# Side-chain swaps in a nanobody against a Halorussus zinc-ribbon protein

The target is a zinc-ribbon domain-containing protein from Halorussus, possibly just one domain of it.

Target sequence: MSDDANVSVDRTDREESGGDSEALRARVESLEETVETLTRRLSDLEGNVTWMARHQAAETGNGACPNCNTGGALTVERAPTGKKEVRCTNCDESLR

Starting nanobody, numbered sequentially rather than by an antibody scheme: QVQLQESGGGLVQAGGSLRLSCAASGRTSGIYDMGWFRQAPGKEREFVAAVEWSDGSTYNADSVKGRFTISRDNAKNTVSLQMNSLKPEDTAVYYCAAEAATSSGPFSRWYWGQGTQVTVSS

This is the structural model for those sequences.
Amino acid sequence: MSDDANVSVDRTDREESGGDSEALRARVESLEETVETLTRRLSDLEGNVTWMARHQAAETGNGACPNCNTGGALTVERAPTGKKEVRCTNCDESLR
Amino acid sequence: QVQLQESGGGLVQAGGSLRLSCAASGRTSGIYDMGWFRQAPGKEREFVAAVEWSDGSTYNADSVKGRFTISRDNAKNTVSLQMNSLKPEDTAVYYCAAEAATSSGPFSRWYWGQGTQVTVSS
């Protein structure tokens, strides 16, 4: 977390300028963009890890759940339709 | 996230026909499979028929093959089950079910309707 203690005030007698609000809004906007970027990257990584976890469980019958992060929780089971699926025994989600 | 509403159940004589319908609402863009299951008193719920949403492929249990036909209406997010040549052993509560994506990415769950009673009398 970066420290905003470096923000300077150029005069003590007039601090009501719009500059402080504008600077703060710009920082909020930049952080929101960063959050968007990180969220997108996290989603991509989650997809990749889930694909790998699904294939590992299909090969070995076991694996860590990428949704709830519980080790050994993945199992290969029959879906209600009879199709094979990889399901987490802790959070009950199926991996697609 | 997905709500399922069944209709079309009732009382019918052996050899007769019924058509069940199930409408999906809510977050329907994430449906993978949708279909029908049934449960007779004192028995486990069993698979009847399903449609794979991506390509429209259908699957039937051996016990109903040739007698039941599942169909899909993409425009209404609806599946229907045409049940012909009904037998007393088909008596059960019929449940609509869908496998659909959850809000947590590449994960899914099964969602279930409340069921509709089908009774086949001799």
């Amino acid at each position: 977390m970066s420290d905003d203690a470096n923000v300077s005030v150029d005069r003590t007698d007039r601090e009501e300028s719009g500059g402080d609000s504008e600077a703060l809004r710009a920082r909020v906007e930049s952080l929101e963009e960063t959050v968007e970027t990180l969220t997108r990257r996290l989603s991509d990584l989650e997809g990749n890890v889930t694909w790998m976890a699904r294939h590992q469980a299909a090969e070995t019958g076991n694996g860590a759940c990428p949704n709830c992060n519980t080790g050994g929780a993945l199992t290969v089971e029959r879906a209600p339709t009879g199709k094979k699926e990889v399901r987490c025994t802790n959070c009950d989600e199926s991996l697609r | 996230q997905v709500q399922l509403q069944e209709s079309g159940g009732g009382l019918v004589q052996a050899g007769g026909s019924l058509r069940l319908s199930c409408a999906a609402s809510g977050r329907t863009s994430g449906i993978y499979d949708m279909g029908w299951f049934r449960q007779a008193p004192g028995k486990e719920r069993e698979f009847v028929a399903a449609v794979e949403w991506s390509d429209g492929s259908t699957y039937n249990a051996d016990s109903v093959k040739g007698r039941f036909t599942i169909s899909r209406d993409n425009a209404k997010n609806t599946v229907s089950l045409q049940m012909n040549s009904l037998k007393p052993e088909d008596t059960a509560v019929y449940y609509c079910a869908a496998e659909a994506a959850t809000s947590s990415g590449p994960f899914s769950r099964w969602y279930w309707g409340q069921g509709t009673q089908v009774t086949v009398s001799s």

All structures and binding changes here are computed predictions, not experimental observations.

## 1. E99K

E99K is predicted to be deleterious. Binder E99, in CDR3, forms a salt bridge with target R96, although it also lies near the like-charged target E85. With lysine there is no reliable model of the complex. The attraction to R96 probably matters more than the repulsion from E85, and E99 stays.

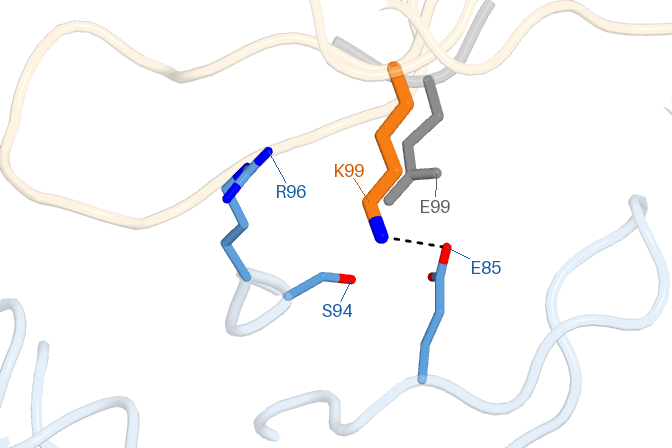
E99K near target E85, S94 and R96, with the old side chain gray, the new one orange and target residues blue. Each close-up shows one of several predicted models, with close polar atoms joined by dashes; the text follows the consensus of the predictions, so the two can differ.

## 2. P106R

P106R comes out ahead in the prediction and becomes the working design. The CDR3 proline rests against target helix residues E46 and T50 and makes a backbone hydrogen bond with target R96. Arginine keeps all that, adds G47, and hydrogen-bonds to both the side chain and backbone of target S43. Its longer reach along the helix likely explains the gain.

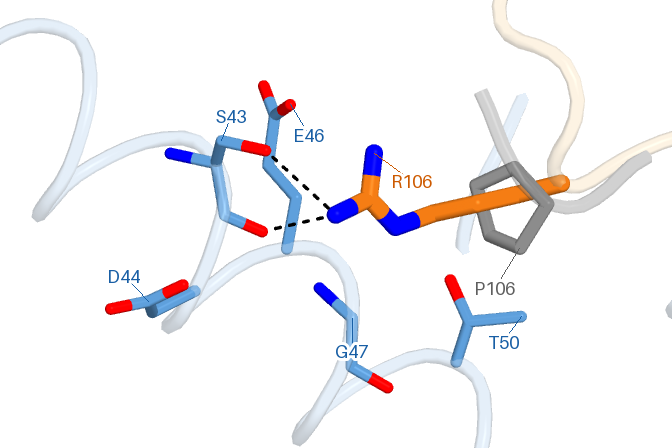
P106R beside target S43, E46, G47 and T50.

## 3. F107T + R109K

This CDR3 pair is predicted to be neutral and is not kept. Binder F107 touches target P66, N67, E93 and L95; threonine gives up P66 and L95 but reaches S94 and hydrogen-bonds to E93. Binder R109 has a salt bridge to E93 and a hydrogen bond to the target C91 backbone, whereas lysine only leans on E93. Binder T102 also loses its hydrogen bond to E93. Gains and losses may cancel.

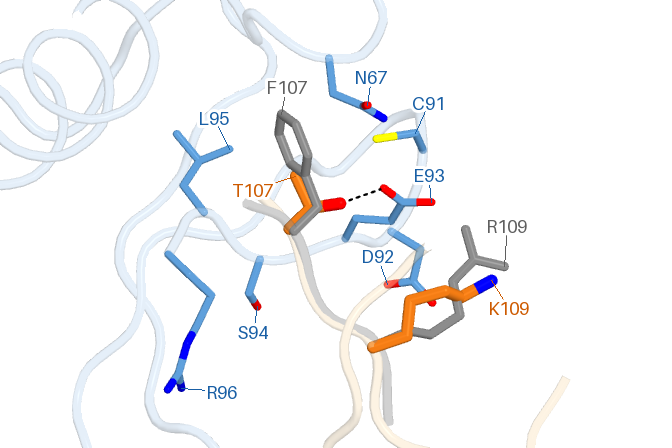
F107T + R109K around target N67, C91, E93 and L95.

## 4. Y32W

Y32W is expected to reduce affinity. The CDR1 tyrosine lies against target R96, and the tryptophan mutant cannot be placed on the target with confidence. The larger ring may fit poorly here, so tyrosine remains.

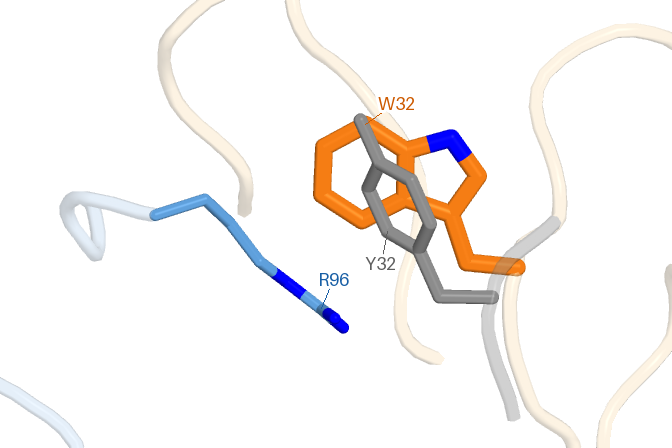
Y32W next to target R96.

## 5. Y59F + R106Y

The prediction shows no real change, so neither swap is adopted. Binder Y59, in CDR2, only grazes target K83, and phenylalanine finds no lasting contact. Y106 covers the same helix residues as arginine and keeps both hydrogen bonds to the target backbone, though not the one to the S43 side chain. Binder F107 slips off target E93. Position 106 apparently does not need a positive charge.

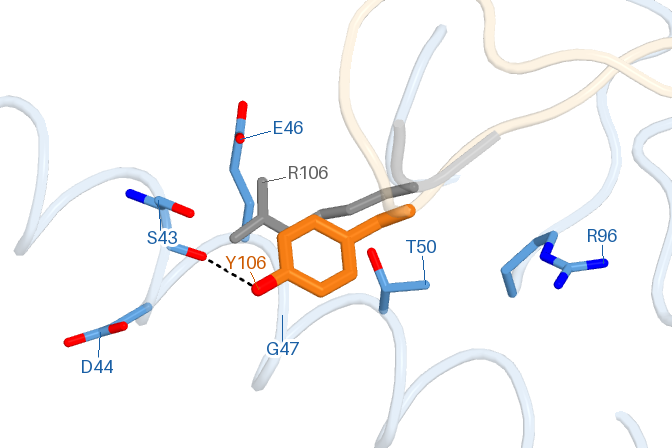
R106Y against target S43, E46, G47, T50 and R96.

## 6. D33E + G105P + R106Y + F107T

This mutant is predicted to bind better and takes over as the working design. In CDR1, E33 preserves the aspartate's salt bridge to target K83. Y106 now reproduces all of arginine's contacts, and T107 again trades target P66 and L95 for a hydrogen bond to E93. Elsewhere, binder E52 gains a salt bridge to target R96, and binder Y59 settles against K83.

Neither glycine nor proline at 105 holds a target contact, though proline could stiffen CDR3. No single swap can be credited.

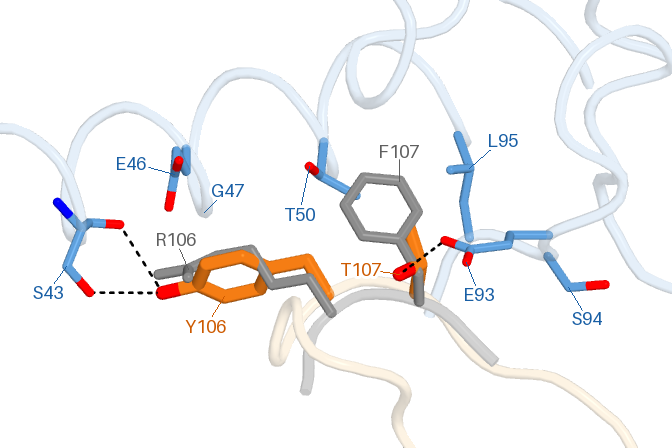
R106Y + F107T with target S43, E46, T50, E93 and L95.

## 7. Y32W

On the new background, Y32W comes out behind in the prediction and is dropped. Tryptophan lies against target R96 just as tyrosine does, but binder T107 loses touch with target N67. The extra bulk seems to add nothing and may shift the binder's fit.

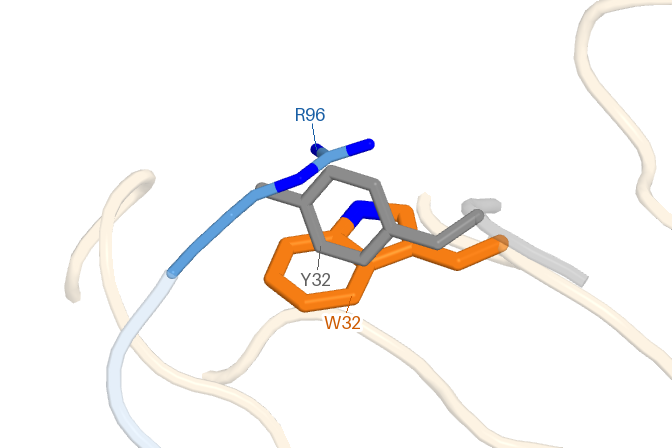
Y32W alongside target R96.

## 8. R109V

R109V is a predicted loss. Valine still touches target E93, but arginine's salt bridge to it and hydrogen bond to the C91 backbone both disappear. A new contact between binder T107 and target S94 does not compensate. A short, uncharged side chain seems a poor match for this acidic stretch, and arginine stays.

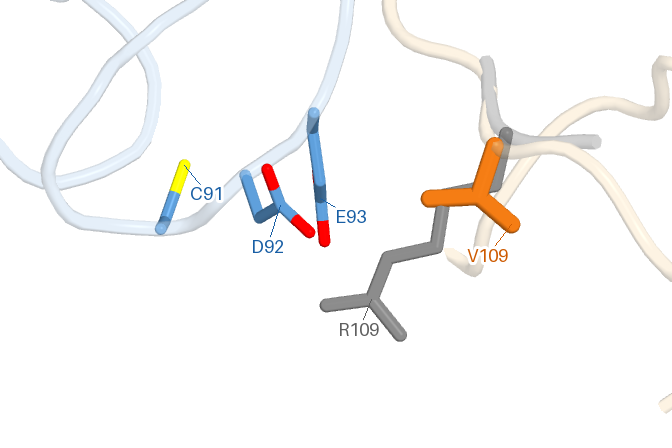
R109V near target C91, D92 and E93.

## 9. E33L + T107Y

These swaps come out level in the prediction, leaving the working design unchanged. L33 forfeits the salt bridge to target K83 and merely brushes T81. Binder E52 loses its bridges to K83 and R96, and binder Y59 leaves K83.

Meanwhile, Y107 adds target T50, P66 and L95, and hydrogen-bonds to the N67 backbone instead of E93. That broader contact may offset the lost charge pairs.

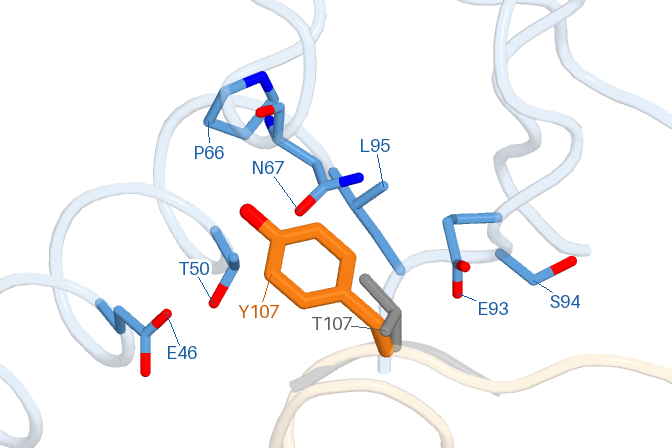
T107Y among target T50, P66, N67, E93 and L95.

## 10. S104T + R109Y

The pair is predicted to bind worse and is discarded. In CDR3, T104 sits more firmly against target N67 than serine does. Y109 touches target D92 but loses arginine's bonds to C91 and E93. Binder E52, Y59 and T107 also lose contacts with target R96, K83 and N67, respectively. Given the valine result, position 109 is the likelier cause, though it is not isolated here.

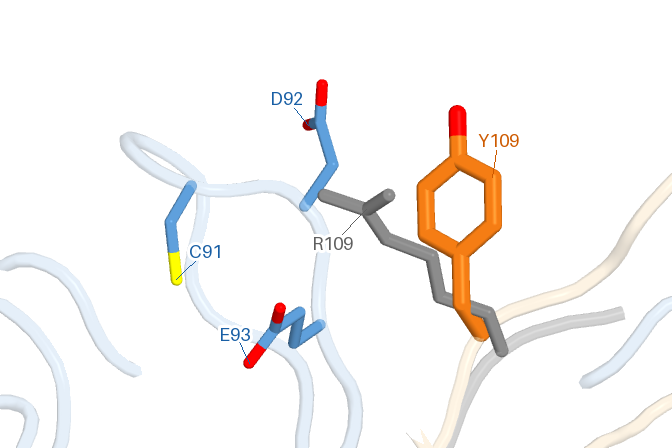
R109Y beside target C91, D92 and E93.

## 11. Y32D + T102S + T107D + R109H

This combination is predicted to be strongly deleterious and is rejected. No dependable complex emerges. The swaps remove the binder ring beside target R96 and alter three CDR3 residues that bond to target E93. Adding an acid at 107 while removing the arginine at 109 plausibly turns attraction to E93 into repulsion.

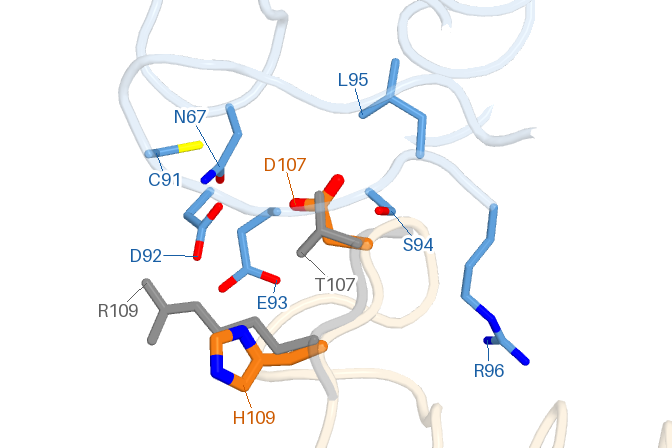
T107D + R109H near target N67, C91, D92 and E93.

## 12. S104H

S104H is expected to leave affinity about the same, so serine stays. Where serine skims target N67, histidine rests against it and hydrogen-bonds to target E93. Binder R109 gains a hydrogen bond to the target D92 backbone, but binder T107 loses N67. The added contacts may be offset by that loss.

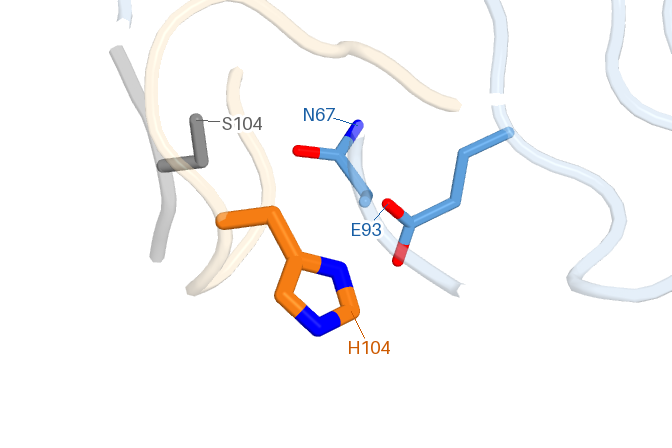
S104H with target N67 and E93.

## 13. Y59Q + R109K

Together these swaps are expected to enhance affinity, and both enter the working design. Q59 replaces tyrosine's contacts with target T81 and K83 with a hydrogen bond to the T81 backbone. K109 lies along target D92 and E93, without arginine's salt bridge or its bond to C91. Lysine does keep a positive charge near both acids, unlike valine or tyrosine, but the contacts do not clearly explain the gain.

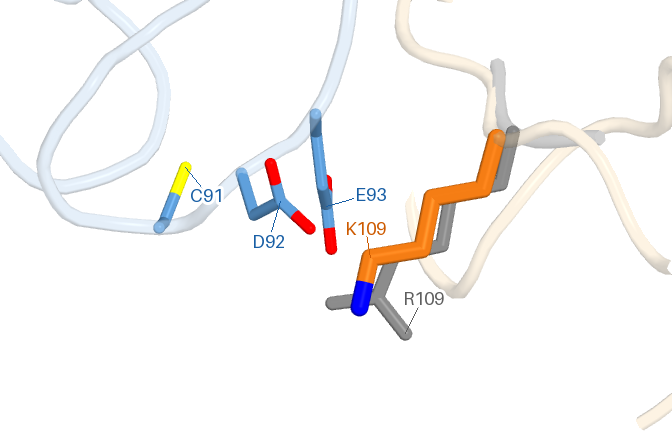
R109K beside target C91, D92 and E93.

## 14. S104N

S104N is predicted to be beneficial and is carried forward. Asparagine turns serine's marginal contact with target N67 into a hydrogen bond. Its amide appears long enough to reach, yet compact enough to leave binder T107 against N67, which histidine does not.

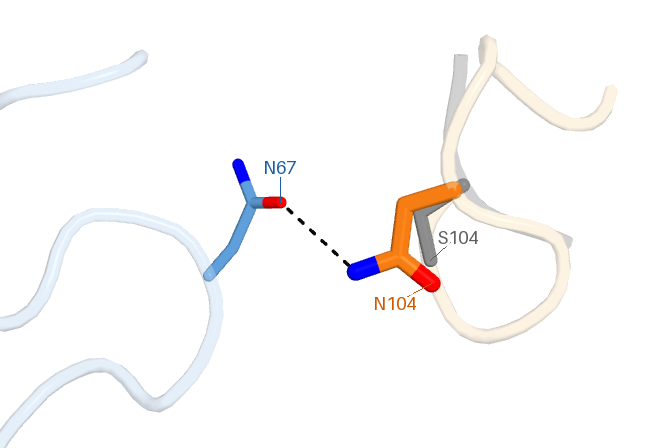
S104N facing target N67.

## 15. E99P + T107K

The prediction puts this mutant far behind, and it is set aside. Its binding geometry is too uncertain to read. Proline cannot form binder E99's salt bridge to target R96 and restricts the backbone, while lysine replaces the compact T107 beside target N67 and E93. The earlier E99K result makes position 99 a suspect, but either swap could contribute.

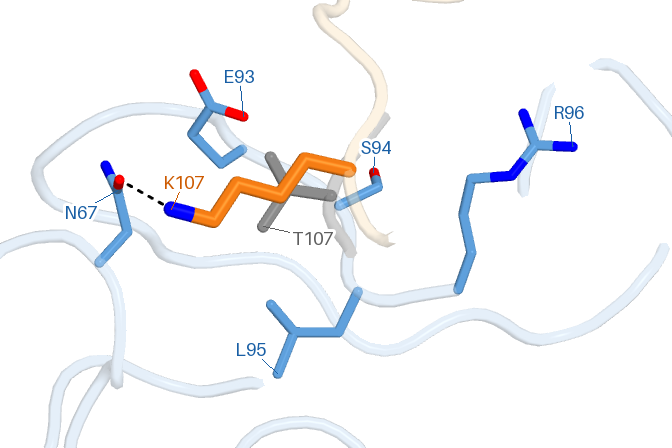
T107K near target N67, E93, S94 and L95.

## 16. N104F

N104F is a predicted loss, so asparagine remains. Phenylalanine touches target P66 and N67 but cannot make the side-chain hydrogen bond to N67, and binder T107 loses that residue too. A well-placed polar group seems worth more here than added hydrophobic surface.

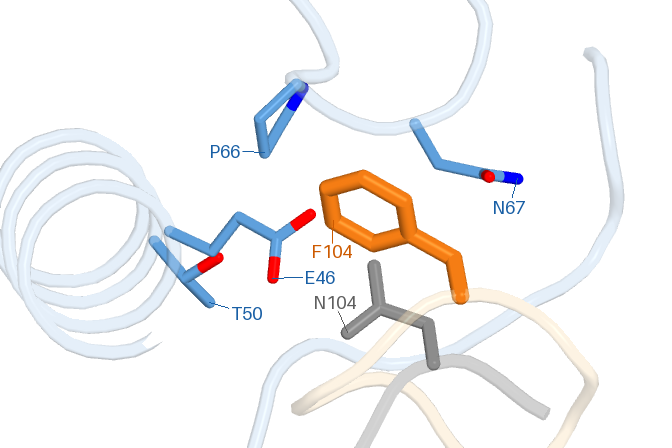
N104F near target E46, T50, P66 and N67.

## 17. N104R + Y106D + S108Y + W110Y

This set is expected to reduce affinity sharply and is not kept. The model finds no convincing placement. The swaps remove binder N104's amide, replace the helix-covering Y106 with an acid near target E46, enlarge S108 where its backbone pairs with target S94, and shrink W110, which covers target A79, P80 and T81. Their separate costs are unknown.

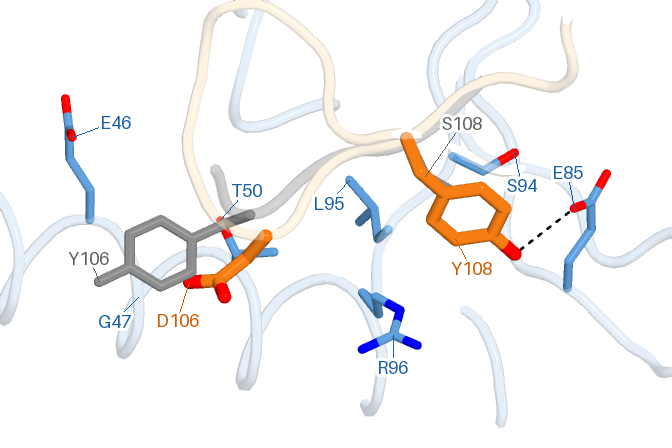
Y106D + S108Y with target E46, T50, E85, S94 and R96.

## 18. Y32N + E52G + S108N + K109P

The mutant is predicted to bind far worse and is passed over. It yields no trustworthy complex. Binder Y32's ring beside target R96 and binder E52's salt bridge to target K83 are both removed. Proline at 109 drops the charge near target D92 and E93, and could distort the neighboring backbone bond between binder 108 and target S94.

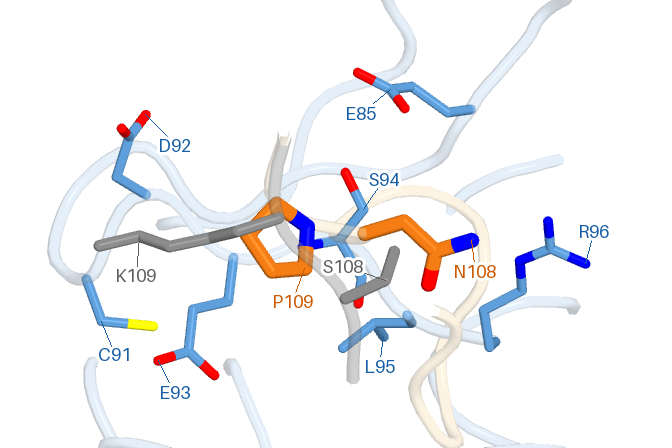
K109P + S108N, laid onto the earlier design's pose, near target D92, E93 and S94.

## 19. Q59Y

Q59Y is predicted to be neutral, and glutamine stays. On this background, Q59 only brushes target T81 and K83, and tyrosine only brushes K83. This hints that the gain in mutant 13 owes more to K109, although lysine is never tested alone and is part of a neutral pair in mutant 3.

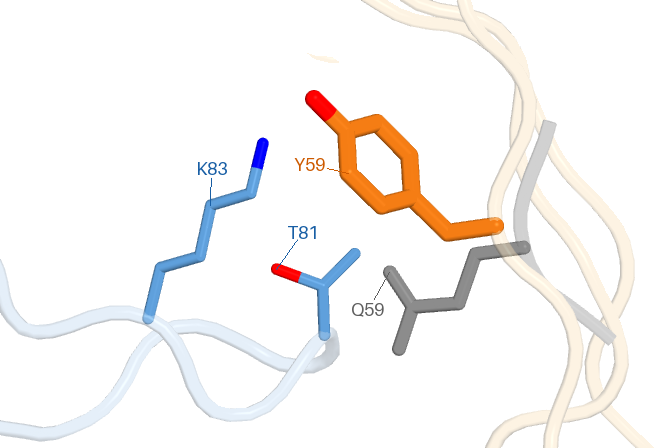
Q59Y near target T81 and K83.

## The final design and what the target wants

The best design overall is mutant 14, which carries D33E + Y59Q + S104N + G105P + P106Y + F107T + R109K. It is predicted to bind far better than the start, with moderate confidence in the modelled interface.

Final sequence: QVQLQESGGGLVQAGGSLRLSCAASGRTSGIYEMGWFRQAPGKEREFVAAVEWSDGSTQNADSVKGRFTISRDNAKNTVSLQMNSLKPEDTAVYYCAAEAATSNPYTSKWYWGQGTQVTVSS

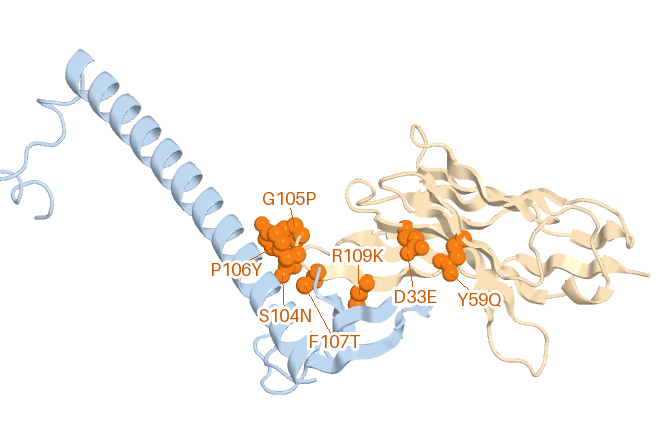
The final complex, with the target pale blue, the binder pale orange and side chains that differ from the start as orange spheres.

CDR3 carries most of the modelled interface, with binder 106 and 108 making backbone hydrogen bonds to target R96 and S94. The predictions favor a long side chain at 106, arginine or tyrosine, that spans the helix and hydrogen-bonds to S43. They also favor asparagine at 104 for target N67, and lysine or arginine at 109 beside target D92 and E93. Binder T102 and T107 hydrogen-bond to E93, though aromatics at 107 also appear tolerated.

Around target R96, the predictions favor keeping binder E99 and Y32. Binder E33 and E52 pair with target K83, although their individual importance is unresolved. Binder F37, F47, W110 and W112 provide aromatic cover for target A79 to T81, while position 59 seems permissive.

The clearest things to avoid, by these predictions, are lysine at 99, tryptophan at 32, phenylalanine at 104 and loss of the positive charge at 109. Acids at 106 or 107 look risky beside target E46 and E93, but that evidence comes only from mutants with several swaps.